# Mutations in an antibody Fv designed against an LtfC/p132/Gp6 β-sandwich protein

The target is an LtfC/p132/Gp6 beta-sandwich domain-containing protein, possibly one domain of it.

Target sequence: MTSPLIGGYDPDLRITLSVRQDFILLLRLKADDDGTAPNIHDIFPAGTTIDLRFYPDMAAVRAGTEIDGTAIQPTITDDGVFIRIESPIADKIPAKAEARLTVTYPSSYPNGDNLPWAKCRVARDD

Starting Fv, numbered sequentially along each chain: VH: EVQLQESGAELVRPGTSVKMSCKAAGYYSKYYAIGWVKQRPGHGLEWIGDISPAIDYTNYNEKFKGKATLTADTSSSTAYMQLSSLTSEDSALYYCARASNSYDGGYGYWGQGTLVTVSA VL: DIVMTQSPASLSASVGETVTITCRASENIDNELTWYQQKQGKSPQLLVYNAKNLEEGVPSRFSGSGSGTQFSLKINSLQPEDFGSYYCQHDLGSPYTFGTGTKLEIK

The predicted pose of the binder on its target:
Amino acid sequence: MTSPLIGGYDPDLRITLSVRQDFILLLRLKADDDGTAPNIHDIFPAGTTIDLRFYPDMAAVRAGTEIDGTAIQPTITDDGVFIRIESPIADKIPAKAEARLTVTYPSSYPNGDNLPWAKCRVARDD
Amino acid sequence: EVQLQESGAELVRPGTSVKMSCKAAGYYSKYYAIGWVKQRPGHGLEWIGDISPAIDYTNYNEKFKGKATLTADTSSSTAYMQLSSLTSEDSALYYCARASNSYDGGYGYWGQGTLVTVSA
Amino acid sequence: DIVMTQSPASLSASVGETVTITCRASENIDNELTWYQQKQGKSPQLLVYNAKNLEEGVPSRFSGSGSGTQFSLKINSLQPEDFGSYYCQHDLGSPYTFGTGTKLEIK
Repeated sequence: MTSPLIGGYDPDLRITLSVRQDFILLLRLKADDDGTAPNIHDIFPAGTTIDLRFYPDMAAVRAGTEIDGTAIQPTITDDGVFIRIESPIADKIPAKAEARLTVTYPSSYPNGDNLPWAKCRVARDD
Repeated sequence: EVQLQESGAELVRPGTSVKMSCKAAGYYSKYYAIGWVKQRPGHGLEWIGDISPAIDYTNYNEKFKGKATLTADTSSSTAYMQLSSLTSEDSALYYCARASNSYDGGYGYWGQGTLVTVSA
Repeated sequence: DIVMTQSPASLSASVGETVTITCRASENIDNELTWYQQKQGKSPQLLVYNAKNLEEGVPSRFSGSGSGTQFSLKINSLQPEDFGSYYCQHDLGSPYTFGTGTKLEIK
């Protein structure tokens, strides 16, 4: 089963970590066939949040048991979704951890509309 | 280079316990799970379980719960497996192994094996 | 648990022949399959990961194929060093079970 497409795009989420190094990734939305990139704020209206969570394995994903102290909230920018994992946090995430990227839209419900967007298995090169 | 060095062969009596070690070198060992694999003649390879040292997270094949106990000491870069209540069925070669760095693949690095012989 | 079944259990072949070994998973494992070679007296060595990708240093005469529940390892033009045992393993989730094994012997 694939994650639902948000804004018609499937982001290329790939995370490779190394000890004592920050990880930085800008997820850009792909341009249309005519070269026109969509406006990021039409896809992610004001009040939208994006969360990146890490789990030891798929069993932990199903149980909702995150690796402690590793949750990240990426920044929505005009250029795309900016992910920064600072090295103290990256140093808590083992190889083959399951990464999950979710979007929460504002709504009248207290917790907003939360949707899965992307996933990957974390690689390490250390 | 990544290396996994296992402890030496064990000759033990039924009903006792044995604890073997897997010392990692050449990488930051706490960030990579160590898997354990049993091999008996005629039975192929059996996955016992694994341990992720940095987060002290273990998985066991249900067949080996109560038999095997996996631990790790990150300060010494060493993973351990203890086998309890030994029987002749536990006589086997036991490998430790680690996934490859480069890909979401299986075990790219293996120890040389620890031979356990359970003899009356 | 996902049961991994290999076929054949044993196989005799001559140097220069092409052989194919199969691995069947009891449920869909997508492309999460690894092939290992184990020579007598040695630790297993990873040959193929994610069903089709050769590990660095593995000769191109080896190739993996398949997805879902049916997988194959093909060895073109067998060399003397290719004889030994072959195992598949899934990497979908715990327990990460191995296949039943295939012993490849010189004819």

All structures and binding outcomes here are model predictions, not measurements.

## Heavy Y31F

Against the baseline, initially the starting design, heavy Y31F is predicted to bind worse. The phenylalanine preserves the packing against target V19, D91 and R124 and the main-chain hydrogen bond with target A95. It lacks the hydroxyl that bonds to the backbone of target D91, which probably explains the loss.

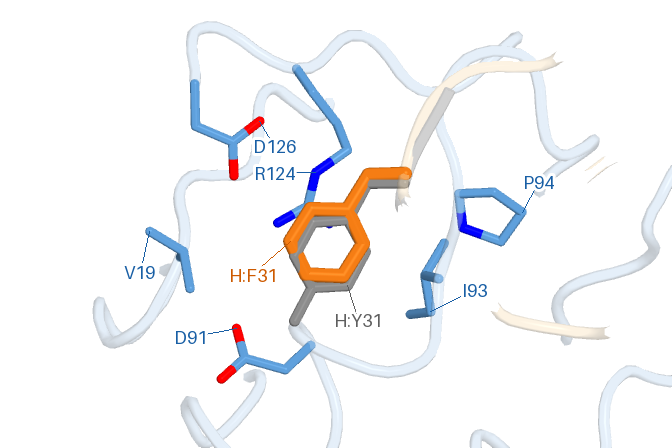
Heavy Y31F near target V19, D91 and R124, with the old side chain gray, the new one orange and target residues blue. The close-ups each come from a single predicted structure, whose polar contacts are dashed; a bond that most other predictions lack is treated as absent in the text.

## Heavy I55E

With heavy I55E, predicted binding gets much worse. The isoleucine, in CDR-H2, rests against target P56, I67 and P94, whereas the mutant cannot be placed reliably on the target. A carboxylate is probably costly to bury in this nonpolar patch.

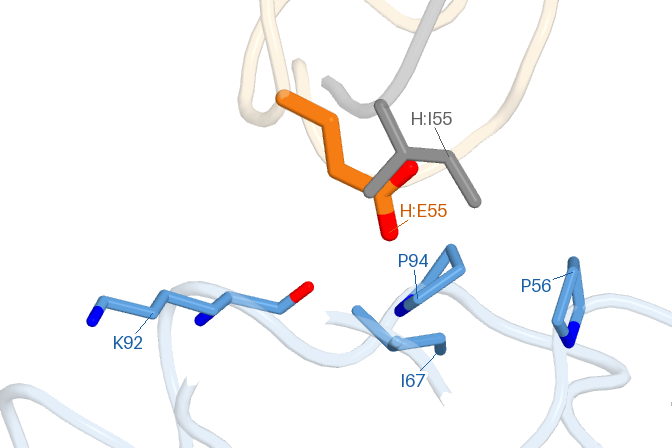
Heavy I55E beside target P56, I67 and P94.

## Heavy Y31Q, Y57L and N101Q

Heavy Y31Q, Y57L and N101Q together bring a large predicted loss of affinity. No dependable binding mode emerges. In the baseline, heavy Y57 lies against target P56 and D57 and hydrogen-bonds to the latter, while heavy N101 only grazes target R124. Removing two interface tyrosines is a plausible cause, but the individual effects cannot be separated.

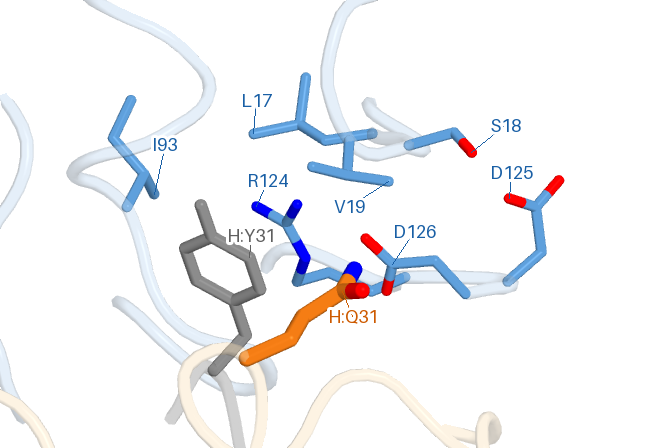
Heavy Y31Q near target V19, R124 and D126, with the mutant overlaid on the baseline pose.

## Heavy Y28F

Heavy Y28F greatly weakens predicted affinity. This CDR-H1 tyrosine contacts target V19 and D126, hydrogen-bonds to target R20 and pairs its backbone with that of target D126. The mutant's placement is uncertain. Only the hydroxyl is removed, which suggests that the bond to target R20 helps position the loop in this baseline.

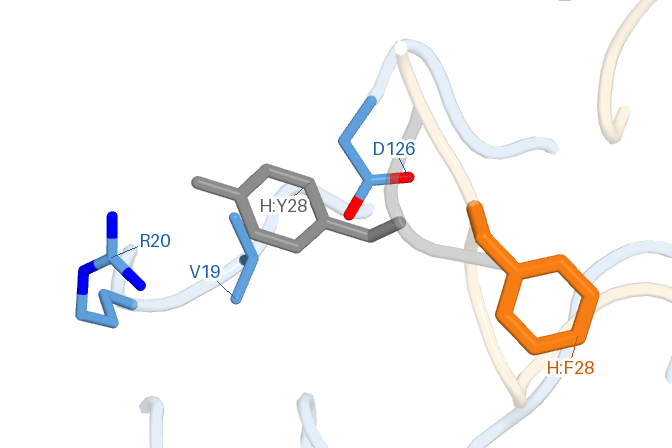
Heavy Y28F near target V19, R20 and D126, with the mutant overlaid on the baseline pose.

## Heavy Y27R, Y28R and I55Y

The combination of heavy Y27R, Y28R and I55Y is predicted to impair binding severely. Heavy Y27 makes only marginal contact with target D126, but the other two positions are well engaged, and the mutant has no well-defined pose. Added positive charge near target R20 or crowding of the nonpolar patch could each contribute.

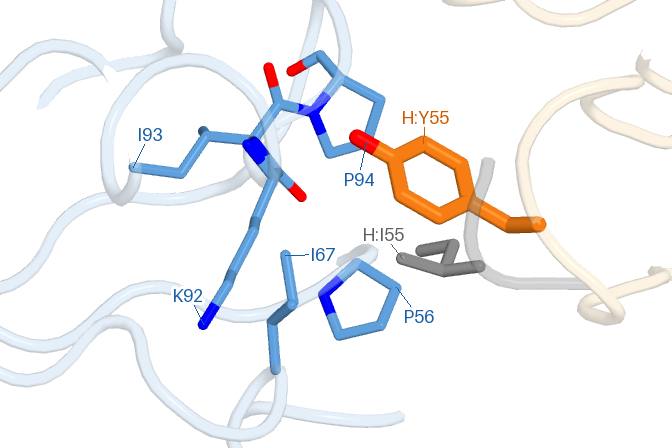
Heavy I55Y beside target P56, I67 and P94, with the mutant overlaid on the baseline pose.

## Heavy Y32E

The model judges heavy Y32E a far weaker binder than the baseline. The tyrosine sits against target A95, R124 and D126, bonding to both the side chain and backbone of D126. The mutant does not dock convincingly, perhaps because glutamate removes the ring and brings negative charge close to the target's terminal aspartates.

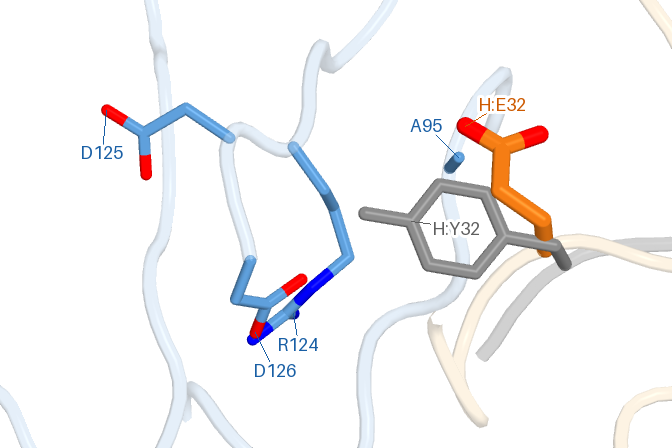
Heavy Y32E among target A95, R124, D125 and D126.

## Heavy I55V

For heavy I55V, computed binding falls sharply. Valine is still hydrophobic and β-branched, yet no reliable complex is obtained. The patch formed by target P56, I67 and P94 apparently needs the reach of isoleucine's extra carbon as well as nonpolar character.

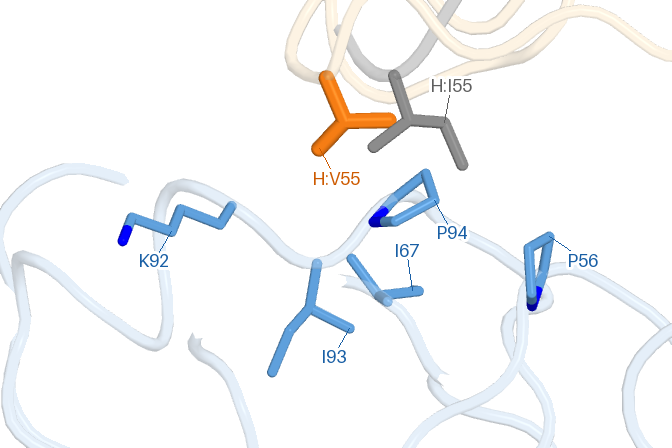
Heavy I55V facing target P56, I67 and P94.

## Heavy Y32N

Heavy Y32N points to a large drop in predicted affinity. Asparagine is neutral and can hydrogen-bond, but the binding mode is again unresolved. Charge alone therefore seems unlikely to explain the glutamate result, since both mutations remove the ring that lies against target A95 and R124.

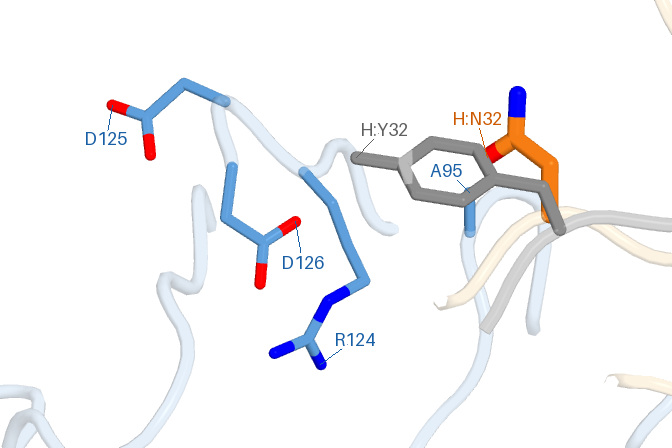
Heavy Y32N near target A95, R124 and D126.

## Light G93D

Light G93D improves predicted affinity. The CDR-L3 glycine has no persistent target contact, whereas the aspartate forms a salt bridge with R62 on a target helix. Light D91 also gains a backbone hydrogen bond to target R121. The mutation appears to recruit an unused positive charge without displacing an existing contact, and this mutant becomes the baseline.

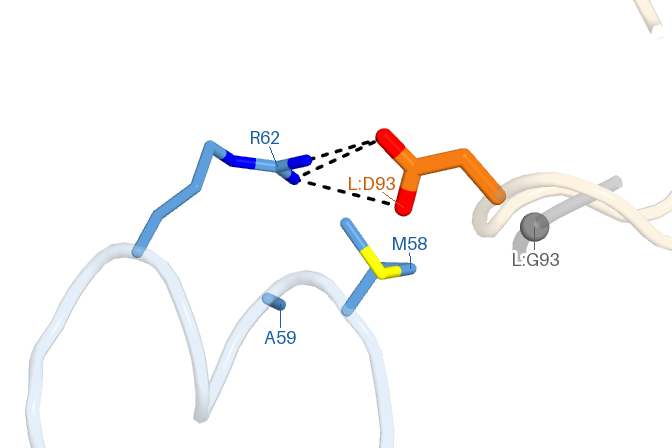
Light G93D beside target M58, A59 and R62.

## Light D93R

Light D93R is expected to impair binding relative to the new baseline. The salt bridge with target R62 disappears, and the arginine finds no lasting partner. This supports charge complementarity as the source of the aspartate's benefit, and light D93 is retained.

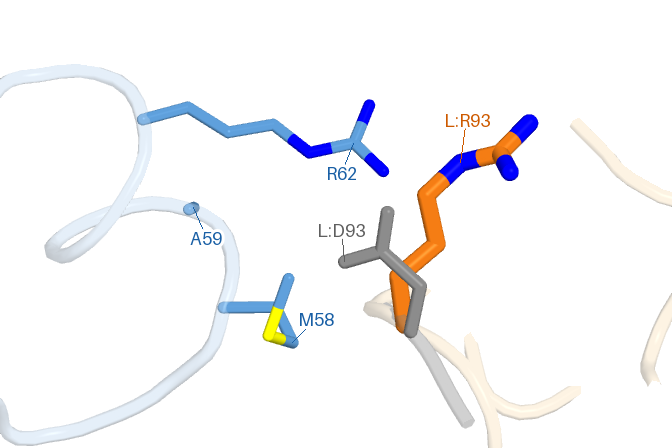
Light D93R near target M58, A59 and R62.

## Heavy Y32A, A99E and Y103G

The mutant carrying heavy Y32A, A99E and Y103G is computed to bind worse than the baseline. In CDR-H3, heavy E99 turns a faint contact with target K96 into packing and a salt bridge. However, heavy A32 loses the tyrosine's contacts, and heavy G103 trades packing on target A123 for glancing contacts with target K96 and R121–A123.

CDR-H1 also rearranges: heavy Y28 stops packing against target V19 and D126, heavy Y27 engages target D126, and heavy Y31 reaches target P94. The loss of two aromatic side chains may outweigh the new ion pair. None of these mutations is carried forward from this mutant.

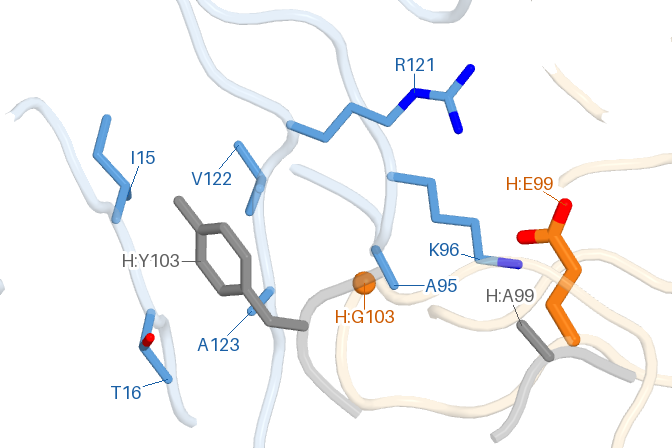
Heavy Y103G and A99E near target K96, R121, V122 and A123.

## Heavy A99V

With heavy A99V, predicted binding stays about where it was. Valine packs against target K96, which alanine only brushes, but it cannot pair with the lysine's charge. Extra nonpolar contact here seems to add little, and the baseline is unchanged.

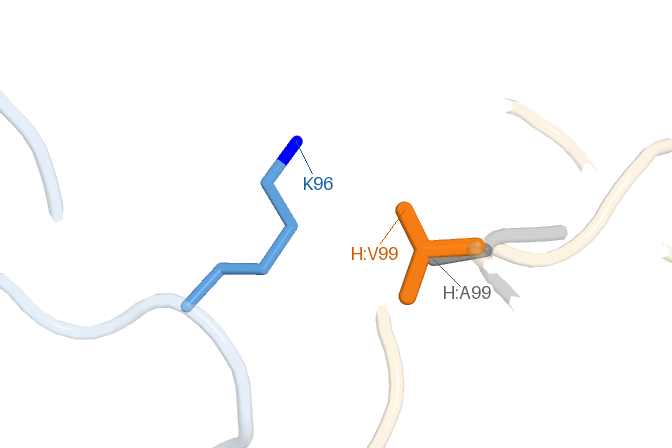
Heavy A99V beside target K96.

## Heavy I55W

Heavy I55W carries a large predicted affinity penalty. The model finds no trustworthy arrangement, and the indole is probably too bulky for the space at target P56, I67 and P94. Together with the glutamate and valine results, this suggests a site selective for both shape and hydrophobicity.

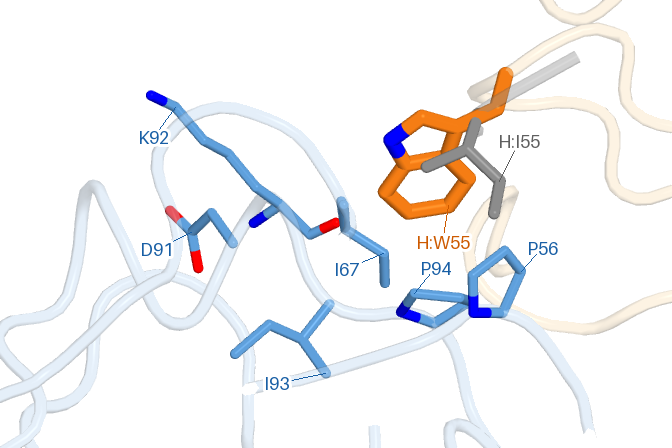
Heavy I55W near target P56, I67 and P94.

## Light E32A

Light E32A leaves predicted affinity essentially as is. Alanine gives up the CDR-L1 salt bridge with target R121 and makes no replacement contact. Light D91 also pairs with that arginine in the baseline, which may make the glutamate redundant. The mutation is not adopted.

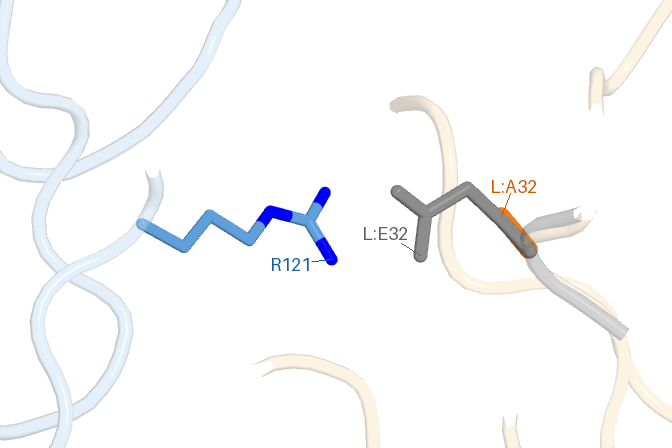
Light E32A beside target R121.

## Heavy A99E, heavy Y103I and light L92F

Heavy A99E, heavy Y103I and light L92F together are predicted to improve binding. Heavy E99 again forms a salt bridge with target K96. Heavy I103 lies along the target strand at R121, V122 and A123, where the tyrosine packed only against A123. Light F92, like the leucine, just skims target M58 and R121.

Heavy Y27 gains packing against target D126, and heavy Y31 against target P94. Heavy Y32 loses its packing on target R124 and both hydrogen bonds to target D126, so these contacts are apparently dispensable in this setting. The CDR-H3 changes are the likeliest source of the gain, although none of the three mutations is tested alone. All three enter the baseline.

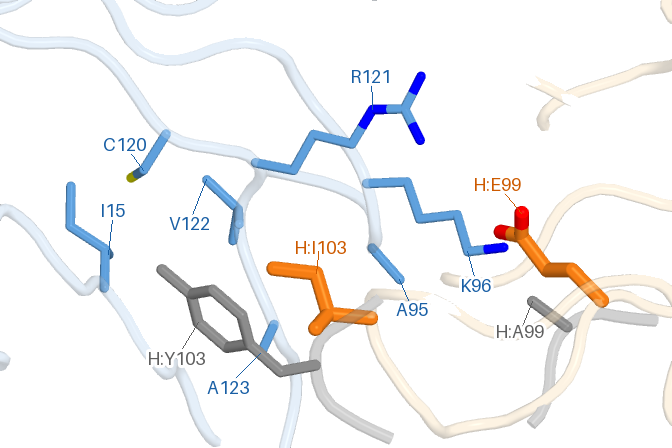
Heavy Y103I and A99E near target K96, R121, V122 and A123.

## Heavy N59F, heavy S102T and light F92D

The mutant with heavy N59F, heavy S102T and light F92D is judged far worse in predicted binding. Heavy F59 cannot make the asparagine's hydrogen bond to target D57 and retains only slight contact. Heavy T102 loses the serine's weak contact with target K96, and light D92 remains peripheral to target M58 and R121.

In CDR-H1, heavy Y28 and Y32 regain hydrogen bonds with target D126 and heavy Y31 packs against target V19, while the recently gained packing on target D126 and P94 is lost. The missing bond to target D57 may contribute, but the contacts do not fully explain so large a drop. The baseline stands.

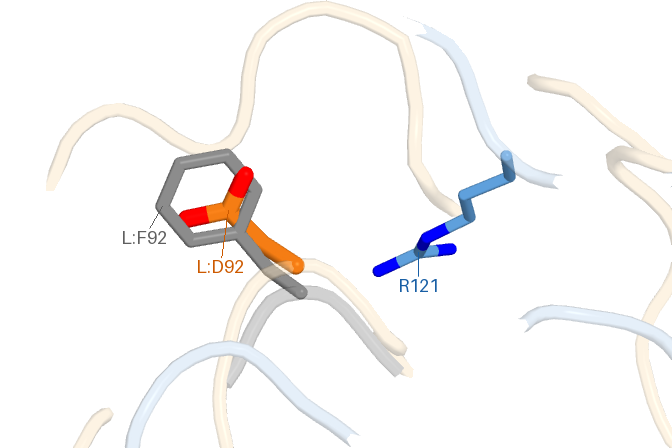
Light F92D near target R121.

## Final design and what the target favors

The best design carries heavy A99E, heavy Y103I, light L92F and light G93D. It is predicted to bind far better than the starting Fv, with a confidently modelled interface.

Final sequence: VH: EVQLQESGAELVRPGTSVKMSCKAAGYYSKYYAIGWVKQRPGHGLEWIGDISPAIDYTNYNEKFKGKATLTADTSSSTAYMQLSSLTSEDSALYYCARESNSIDGGYGYWGQGTLVTVSA VL: DIVMTQSPASLSASVGETVTITCRASENIDNELTWYQQKQGKSPQLLVYNAKNLEEGVPSRFSGSGSGTQFSLKINSLQPEDFGSYYCQHDFDSPYTFGTGTKLEIK

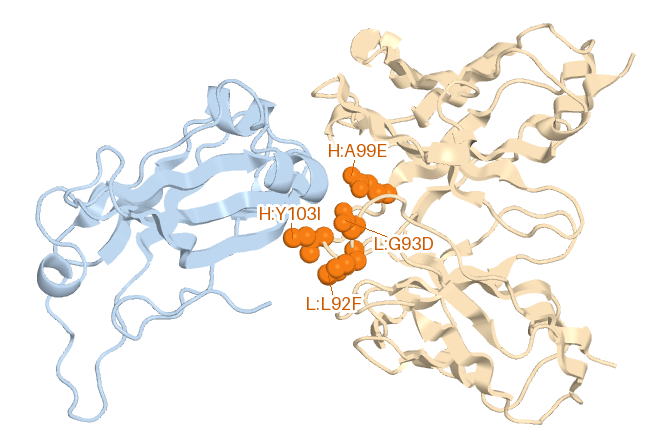
The final complex, with the target pale blue, the binder pale orange and side chains that differ from the start shown as orange spheres.

The predictions favor isoleucine at heavy 55 against target P56, I67 and P94, and disfavor smaller, aromatic or acidic replacements. They favor tyrosine at heavy 31, bonding to the backbone of target D91, and at heavy 32, against target A95. Heavy Y28 is sensitive to mutation in the starting design, though it is not a main contact in the final one. Heavy Y57 and N59 both hydrogen-bond to target D57 and seem worth keeping, with the caveat that they are changed only in combinations.

The predicted gains involve acidic side chains facing the target's basic residues. The clearest is aspartate at light 93 opposite target R62, where arginine should be avoided. Glutamate at heavy 99 opposite target K96 and isoleucine at heavy 103 along target R121–A123 are supported only as part of a group. Light D91 pairs with target R121, whose second salt bridge, from light E32, appears optional. Overall, the predictions favor preserving the tyrosines and close nonpolar fit of CDR-H1 and CDR-H2 while adding complementary charge through the CDR3 loops.